# Reshaping a nanobody against a bacterial NTF2 family protein

The starting design is a nanobody with no reliably defined position on its target, a bacterial nuclear transport factor 2 (NTF2) family protein. All structures here are computer models, and all binding effects are predicted from them rather than measured.

Target: MDPSNQGVKPKLDGLITEFFRAVSFETGGVPPYETIRDLFIERALLIKNVGTTPEISSVDEFIRPREALVRSGTLARFHEAEVSESTLIFGNVAHRFSAYTKSGTSSGIAFEARGMITTQFINTPAGWKMSAMA

Starting nanobody: QVQLQESGGGLVQAGGSLRLSCAASGSYIEHETVGWYRQAPGKQREFVAISWGETTKYAGSVKGRFTISRDNAKNTVYLQMNSLEPEDTAVYYCNVFDDIEVYWGQGTQVTVSA

Backbone model:
């Protein structure tokens, strides 16, 4: 790995760690979804493409439905964490492929799952930010 | 827009077997948590079986008799029900957790006669 990229990798790790922390909460808690906005550029895309039609969201479109589920008590606990990753850095752009786990309680039903996320990063005047997550 | 369609219900005598199917569209079930629940007349919907990854969990009343499985190529989840008892009579529902939301089918009636 290029030594100049060693200083970048921890910043990208931090963005991902903070994203997963921000969506996670224990029963009775309130997840700090608003902190997610600072991790992304304004025009970032969050994409869910596990069905026949992609679901493409802005950061607010990602946050708002989740806030509603937490407020209603429908989503009562949620934990999401990265378990492994592969990150490639080239200048002021980077790509990360992550394995993650999730668990929680929705509508009184406990669930557990795992999946993969791909994340795009760009370096901006305000520092490294995520530009897309899918 | 996850949609679920159960099938395979019917009338069976005690001791018999049925296999229920739940075809999913709008999401691929391979990466999701899927389950079966049932509701007898005048009772609340109760847990039967749930599957995620290679893990399964069953209600105590059906353990050893029922098996949840899936065919990812057909995007379909199954419930094999053996050694059926009259107390298994209910409408059976499948569900899928798509991200953090739960989607339900319309149900299929299973009736077990003595």

Numbering runs sequentially along each chain, not by an antibody scheme. CDR1, CDR2 and CDR3 are the binder's variable loops.

## Round 1: p.Gly26Asn/p.Asn95Ser

Binder Gly26 in CDR1 and Asn95 in CDR3 have no assignable contacts. What follows from enlarging one and shortening the other?

Predicted affinity is essentially unchanged, so the start remains the running best. Asn26 grazes target Gly51 and Ser95 finds no lasting partner, probably too little contact to matter.

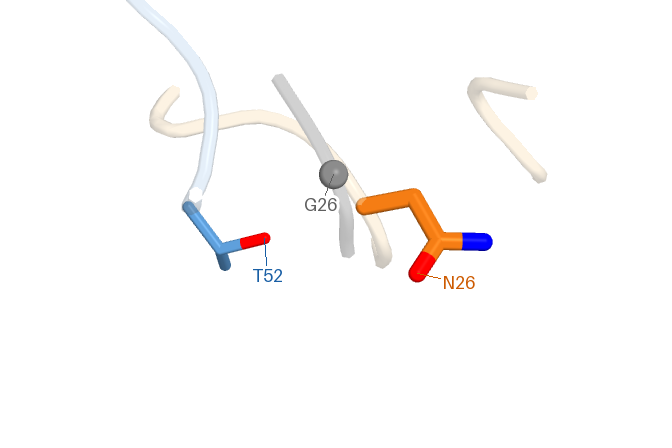
The p.Gly26Asn swap near target Thr52, with the old residue gray, the new orange and target residues blue. Only one of the repeated predictions is pictured each time, with dashes for its possible hydrogen bonds; the discussion ignores those that don't recur across predictions.

## Round 2: p.Glu32Asp/p.Asp99Val

Neither binder Glu32 in CDR1 nor Asp99 in CDR3 has a defined partner. What if the first shortens and the second turns hydrophobic?

The variant is predicted to bind worse and is dropped. Its placement stays uncertain, so contacts cannot explain why.

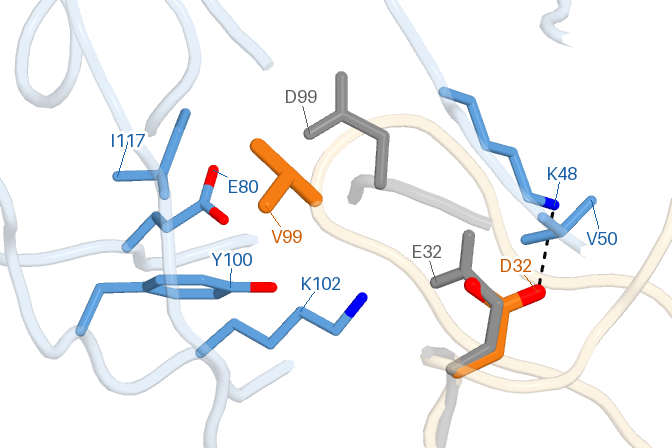
The p.Glu32Asp/p.Asp99Val swaps near target Lys48, Val50 and Lys102, with the old binder overlaid on the new pose.

## Round 3: p.Phe97Tyr/p.Asp98Val

Binder Phe97 and Asp98, in CDR3, are likewise unplaced. How does adding a hydroxyl while removing a charge play out?

Predicted affinity decreases, and the start is retained. No dependable pose emerges to suggest a cause.

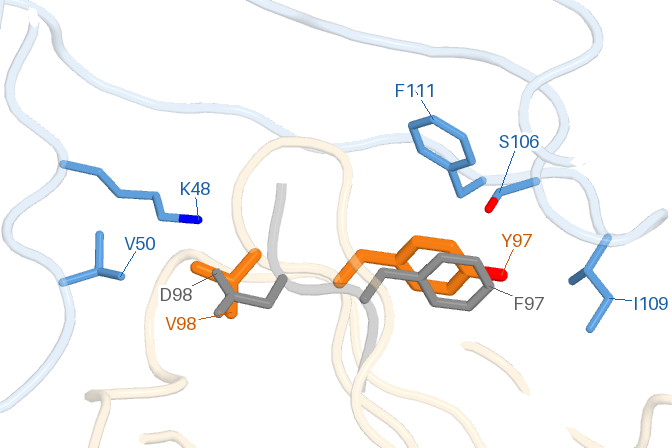
The p.Phe97Tyr/p.Asp98Val swaps near target Lys48, Ile109 and Phe111.

## Round 4: p.His31Tyr/p.Ile100Val

Binder His31 in CDR1 and Ile100 in CDR3 also lack defined contacts. What do a larger ring and a smaller branched side chain bring?

This design is predicted to bind better and becomes the running best, now with a defined pose. Tyr31 rests against target Val50. Val100 nestles against target Leu75 and Phe78, its backbone hydrogen-bonding to target Ser106. Covering these nonpolar surfaces plausibly helps, though neither swap can be credited alone.

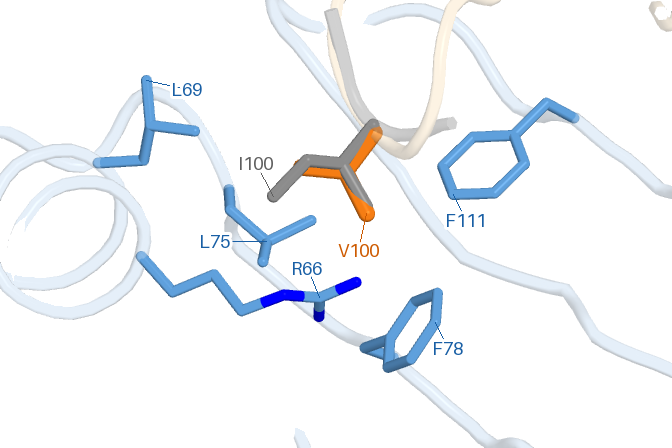
The p.Ile100Val swap among target Arg66, Leu69, Leu75, Phe78 and Phe111.

## Round 5: p.Trp52Tyr/p.Val102Asn

Binder Trp52 in CDR2 lies across target Glu112, Ala113 and Arg114, while Val102 in CDR3 brushes target Ser106 and Ser107. How do more polar replacements fare?

They are predicted to destabilize the complex greatly and are discarded. The pose becomes uncertain. Lost nonpolar surface may contribute, but either swap could be responsible.

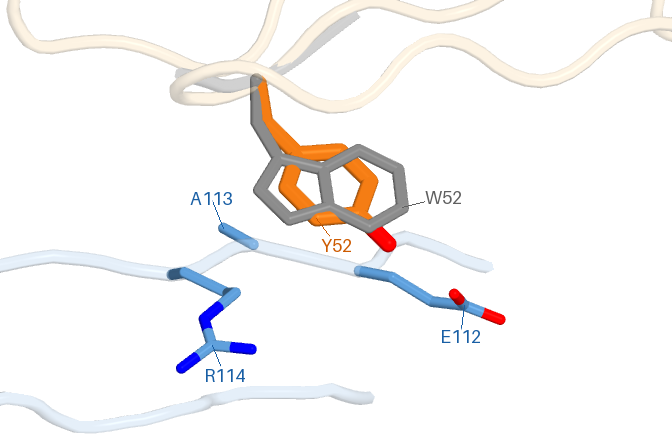
The p.Trp52Tyr swap, overlaid on the earlier pose, beside target Glu112, Ala113 and Arg114.

## Round 6: p.Tyr31Trp/p.Thr33Arg

In CDR1, binder Tyr31 leans on target Val50, and Thr33 skims target Glu112 and Ala113. What happens when both grow?

The variant is predicted to bind more weakly, so the running best stands. Its contacts cannot be assigned. Arginine might have complemented target Glu112, but perhaps the extra bulk fits poorly.

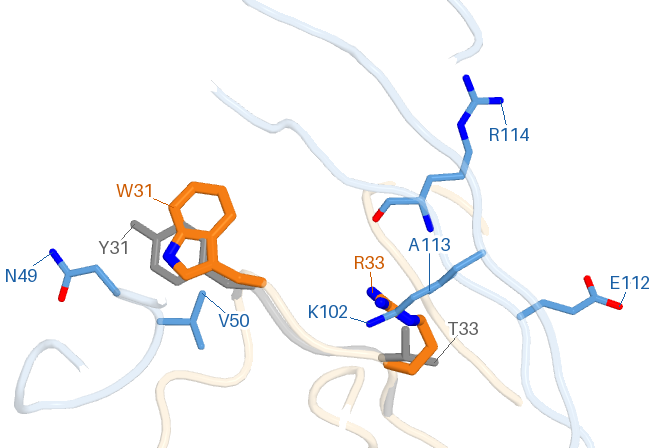
The p.Tyr31Trp/p.Thr33Arg swaps, overlaid on the earlier pose, near target Val50, Glu112 and Arg114.

## Round 7: p.Thr33Glu/p.Val100Asn

Binder Thr33 lightly meets target Glu112 and Ala113, and Val100 sits against target Leu75 and Phe78. What do an acid and an amide do here?

Predicted affinity decreases sharply, and the pair is rejected. The binder no longer settles in one place. Glu33 may repel target Glu112, and Asn100 would bring a polar group to a greasy patch.

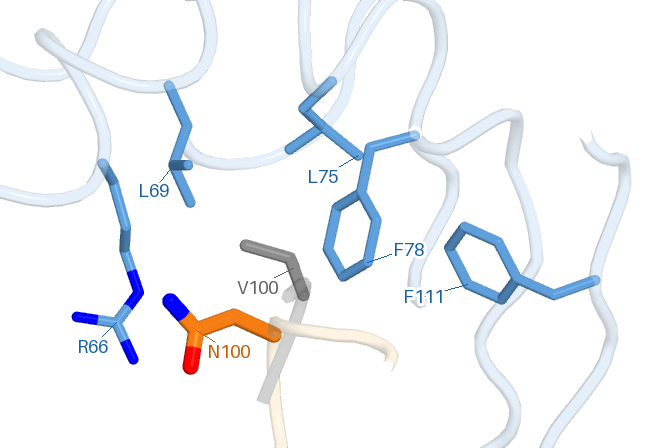
The p.Val100Asn swap near target Leu69, Leu75 and Phe78.

## Round 8: p.Ser27Lys/p.Tyr28Glu

In CDR1, binder Ser27 grazes target Val50 and Gly51. Binder Tyr28 covers both plus target Thr52, sharing a backbone hydrogen bond with Val50. How does this target loop receive two charges?

The design is predicted to bind far worse and is set aside. No reliable pose remains, possibly because glutamate cannot replace the ring's broad contact with an uncharged loop.

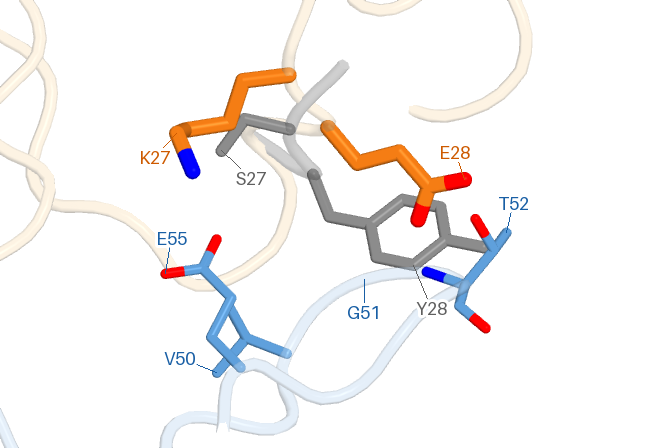
The p.Ser27Lys/p.Tyr28Glu swaps beside target Val50, Gly51, Thr52 and Glu55.

## Round 9: p.Gly26Glu/p.Asp99Asn

Binder Gly26 just reaches target Gly51. Binder Asp99 forms a salt bridge with target Arg66 and a backbone hydrogen bond to target Lys102. What if CDR1 gains an acid and CDR3 loses one?

The swaps are predicted to destabilize the complex and are not kept. Placement becomes unclear. A neutral amide cannot preserve the salt bridge, a plausible cost, although Glu26 may also contribute.

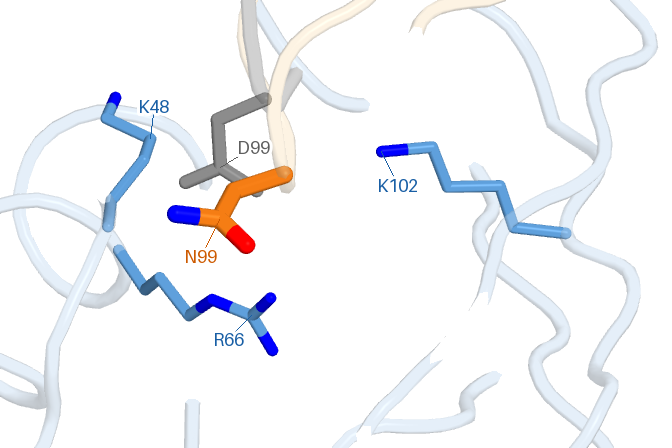
The p.Asp99Asn swap among target Lys48, Arg66 and Lys102.

## Round 10: p.Trp52Tyr/p.Phe97Ile

Binder Trp52 spans target Glu112 through Arg114, and Phe97 presses against target Phe111. What comes of making both smaller?

Predicted affinity increases greatly, giving a new running best. Tyr52 contacts target Glu112, and Ile97 keeps the contact with target Phe111. Binder Tyr31 and Thr33 gain backbone-to-backbone hydrogen bonds with target Arg114 and Glu112, respectively, and Val100 reaches target Arg66. Meanwhile, binder Tyr28 loses its bond to target Val50 and its hold on Gly51, and binder Lys57 loses a salt bridge to target Glu112.

Smaller side chains may let CDR1 settle along the target strand. Tyr52 also appears in round 5, so its partner swap evidently matters.

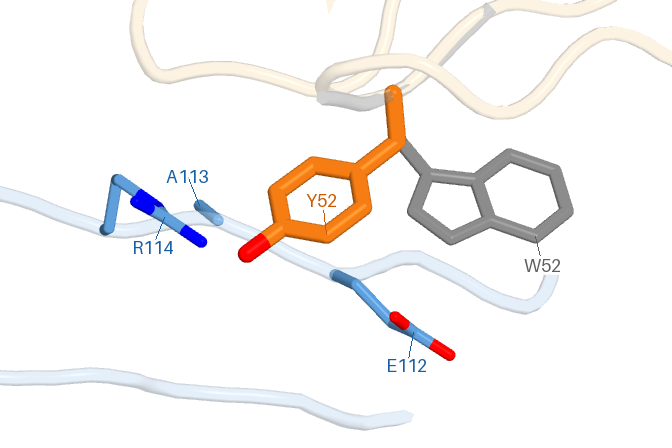
The p.Trp52Tyr swap beside target Glu112, Ala113 and Arg114, with the old binder overlaid on the new pose.

## Round 11: p.Glu32Asn/p.Gly53Asp

Binder Glu32 brushes target Lys102, Glu112 and Ala113, while Gly53 in CDR2 has no regular partner. What does relocating a negative charge do?

The result is predicted to bind more tightly and becomes the running best. Asp53 forms a salt bridge with target Arg114, while Asn32 skims target Glu112 and Ala113. Binder Ile97 gains contact with target Ile109, and Asp99 loses its backbone bond to target Lys102. The new charge pair and less repulsion near Glu112 could both help.

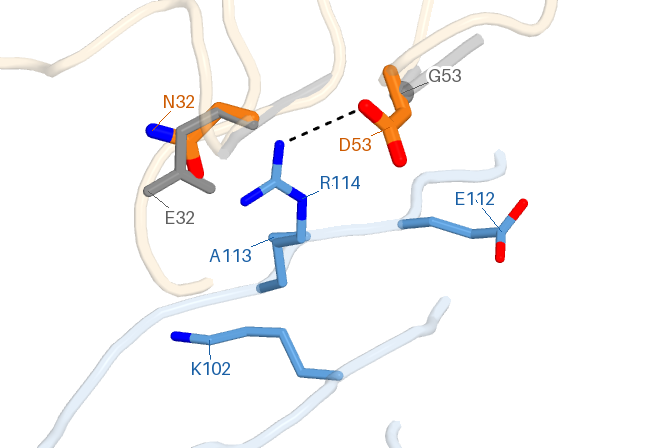
The p.Glu32Asn/p.Gly53Asp swaps near target Lys102, Glu112, Ala113 and Arg114.

## Round 12: p.Tyr28Asn/p.Val100Tyr

Binder Tyr28 rests on target Val50, and Val100 fits against target Arg66, Leu75 and Phe78. What if one position loses a ring and the other gains one?

The variant is predicted to bind much more weakly and is dropped. Tyr100 adds a hydrogen bond to target Arg66 and contact with Leu69, but Asn28 only grazes target Val50, and binder Asp99 loses a salt bridge with target Lys102. These losses, or crowding by the ring, may outweigh the gains.

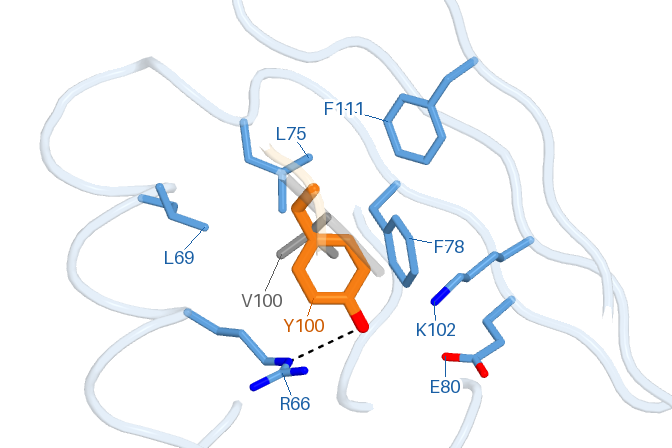
The p.Val100Tyr swap among target Arg66, Leu69, Leu75, Phe78 and Lys102.

## Round 13: p.Asp98Trp/p.Val102Asn

Binder Asp98 forms a salt bridge with target Lys48, and Val102 now lies against target Ser106 and Ile109. How do a large aromatic and an amide compare?

Predicted affinity decreases, leaving the running best in place. Trp98 finds no stable contact, and binder Asp99 takes up target Lys48. Asn102 hydrogen-bonds to target Ser106 but leaves Ile109. The new polar contacts probably do not repay what is lost.

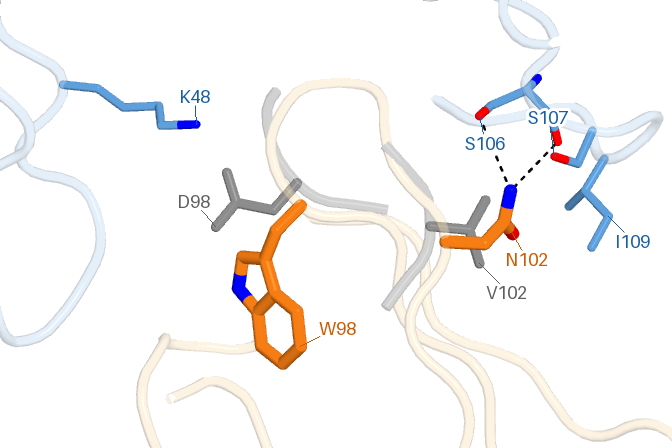
The p.Asp98Trp/p.Val102Asn swaps near target Lys48, Ser106, Ser107 and Ile109.

## Round 14: p.Tyr28Leu/p.Tyr52Asp

Binder Tyr28 meets target Val50, and Tyr52 covers target Glu112 and Ala113. What follows from replacing both rings?

The pair is predicted to destabilize the complex severely and is discarded. Leu28 still contacts target Val50, but Asp52 puts a negative charge beside target Glu112. Binder Tyr31 and Thr33 lose their backbone pairing, suggesting that repulsion disturbs the fit along the strand, though Leu28 may share the blame.

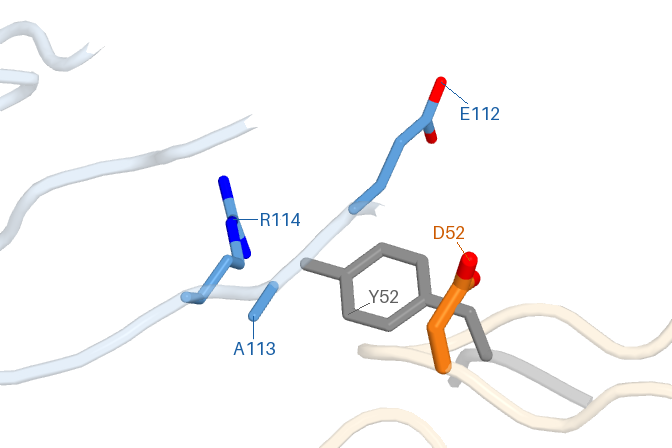
The p.Tyr52Asp swap beside target Glu112, Ala113 and Arg114.

## Round 15: p.Thr33Asn/p.Val100Ile

Binder Thr33 touches target Phe111 and bonds to the target Glu112 backbone through both backbone and side chain. Binder Val100 adjoins target Arg66, Leu75 and Phe78. What do two modest enlargements change?

The design is predicted to bind far worse and is not kept. Ile100 additionally reaches target Leu69, and Asn33 retains a side-chain bond, but binder positions 31 and 33 both lose their backbone pairing. Either swap might push CDR1 out of alignment.

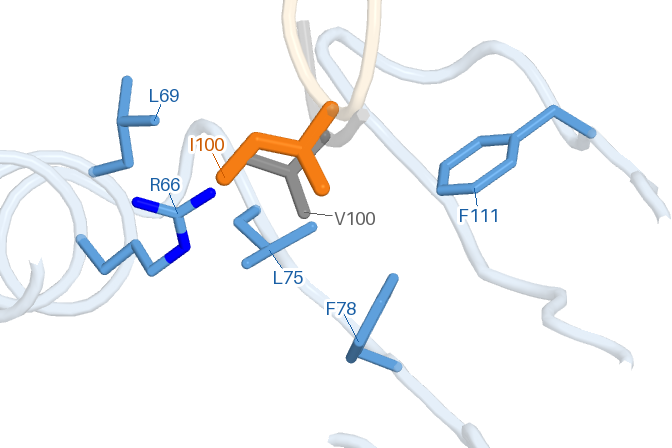
The p.Val100Ile swap among target Arg66, Leu69, Leu75, Phe78 and Phe111.

## The design carrying p.His31Tyr/p.Glu32Asn/p.Trp52Tyr/p.Gly53Asp/p.Phe97Ile/p.Ile100Val

The overall best combines rounds 4, 10 and 11. It has a confidently modelled interface and is predicted to bind far better than the start.

Final nanobody: QVQLQESGGGLVQAGGSLRLSCAASGSYIEYNTVGWYRQAPGKQREFVAISYDETTKYAGSVKGRFTISRDNAKNTVYLQMNSLEPEDTAVYYCNVIDDVEVYWGQGTQVTVSA

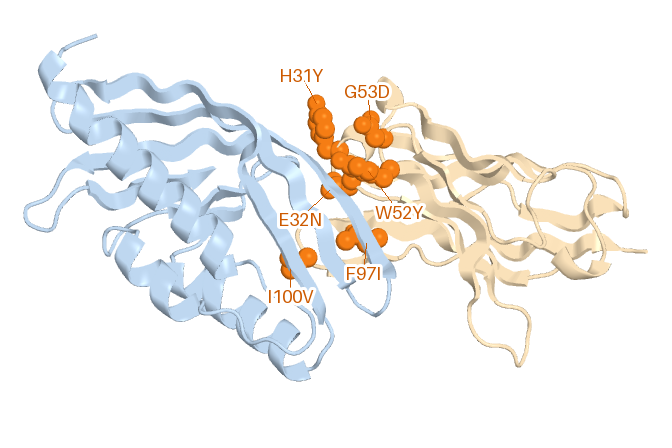
The final complex, with the target pale blue, the binder pale orange and side chains differing from the start as orange spheres.

## What this target wants

The predictions favor backbone pairing of binder Tyr31 and Thr33 with the target strand from Glu112 to Arg114. Beside it, they favor a neutral aromatic at binder position 52 and an acid at 53 facing target Arg114, with binder Tyr28 resting on target Val50.

In CDR3, they favor compact hydrophobic side chains: Ile97 on target Ile109 and Phe111, Val100 on target Leu75 and Phe78, and Val102 on target Ile109, which binder framework residues Tyr37 and Trp104 also cover. Binder Asp98 and Asp99 complement target Lys48, Arg66 and Lys102.

Because the swaps come in pairs, these preferences are inferences. The predictions argue against placing acids near target Glu112, removing binder Asp98, Asp99 or the ring at 28, making position 100 larger or polar, and adding side-chain contacts at the expense of the backbone pairing.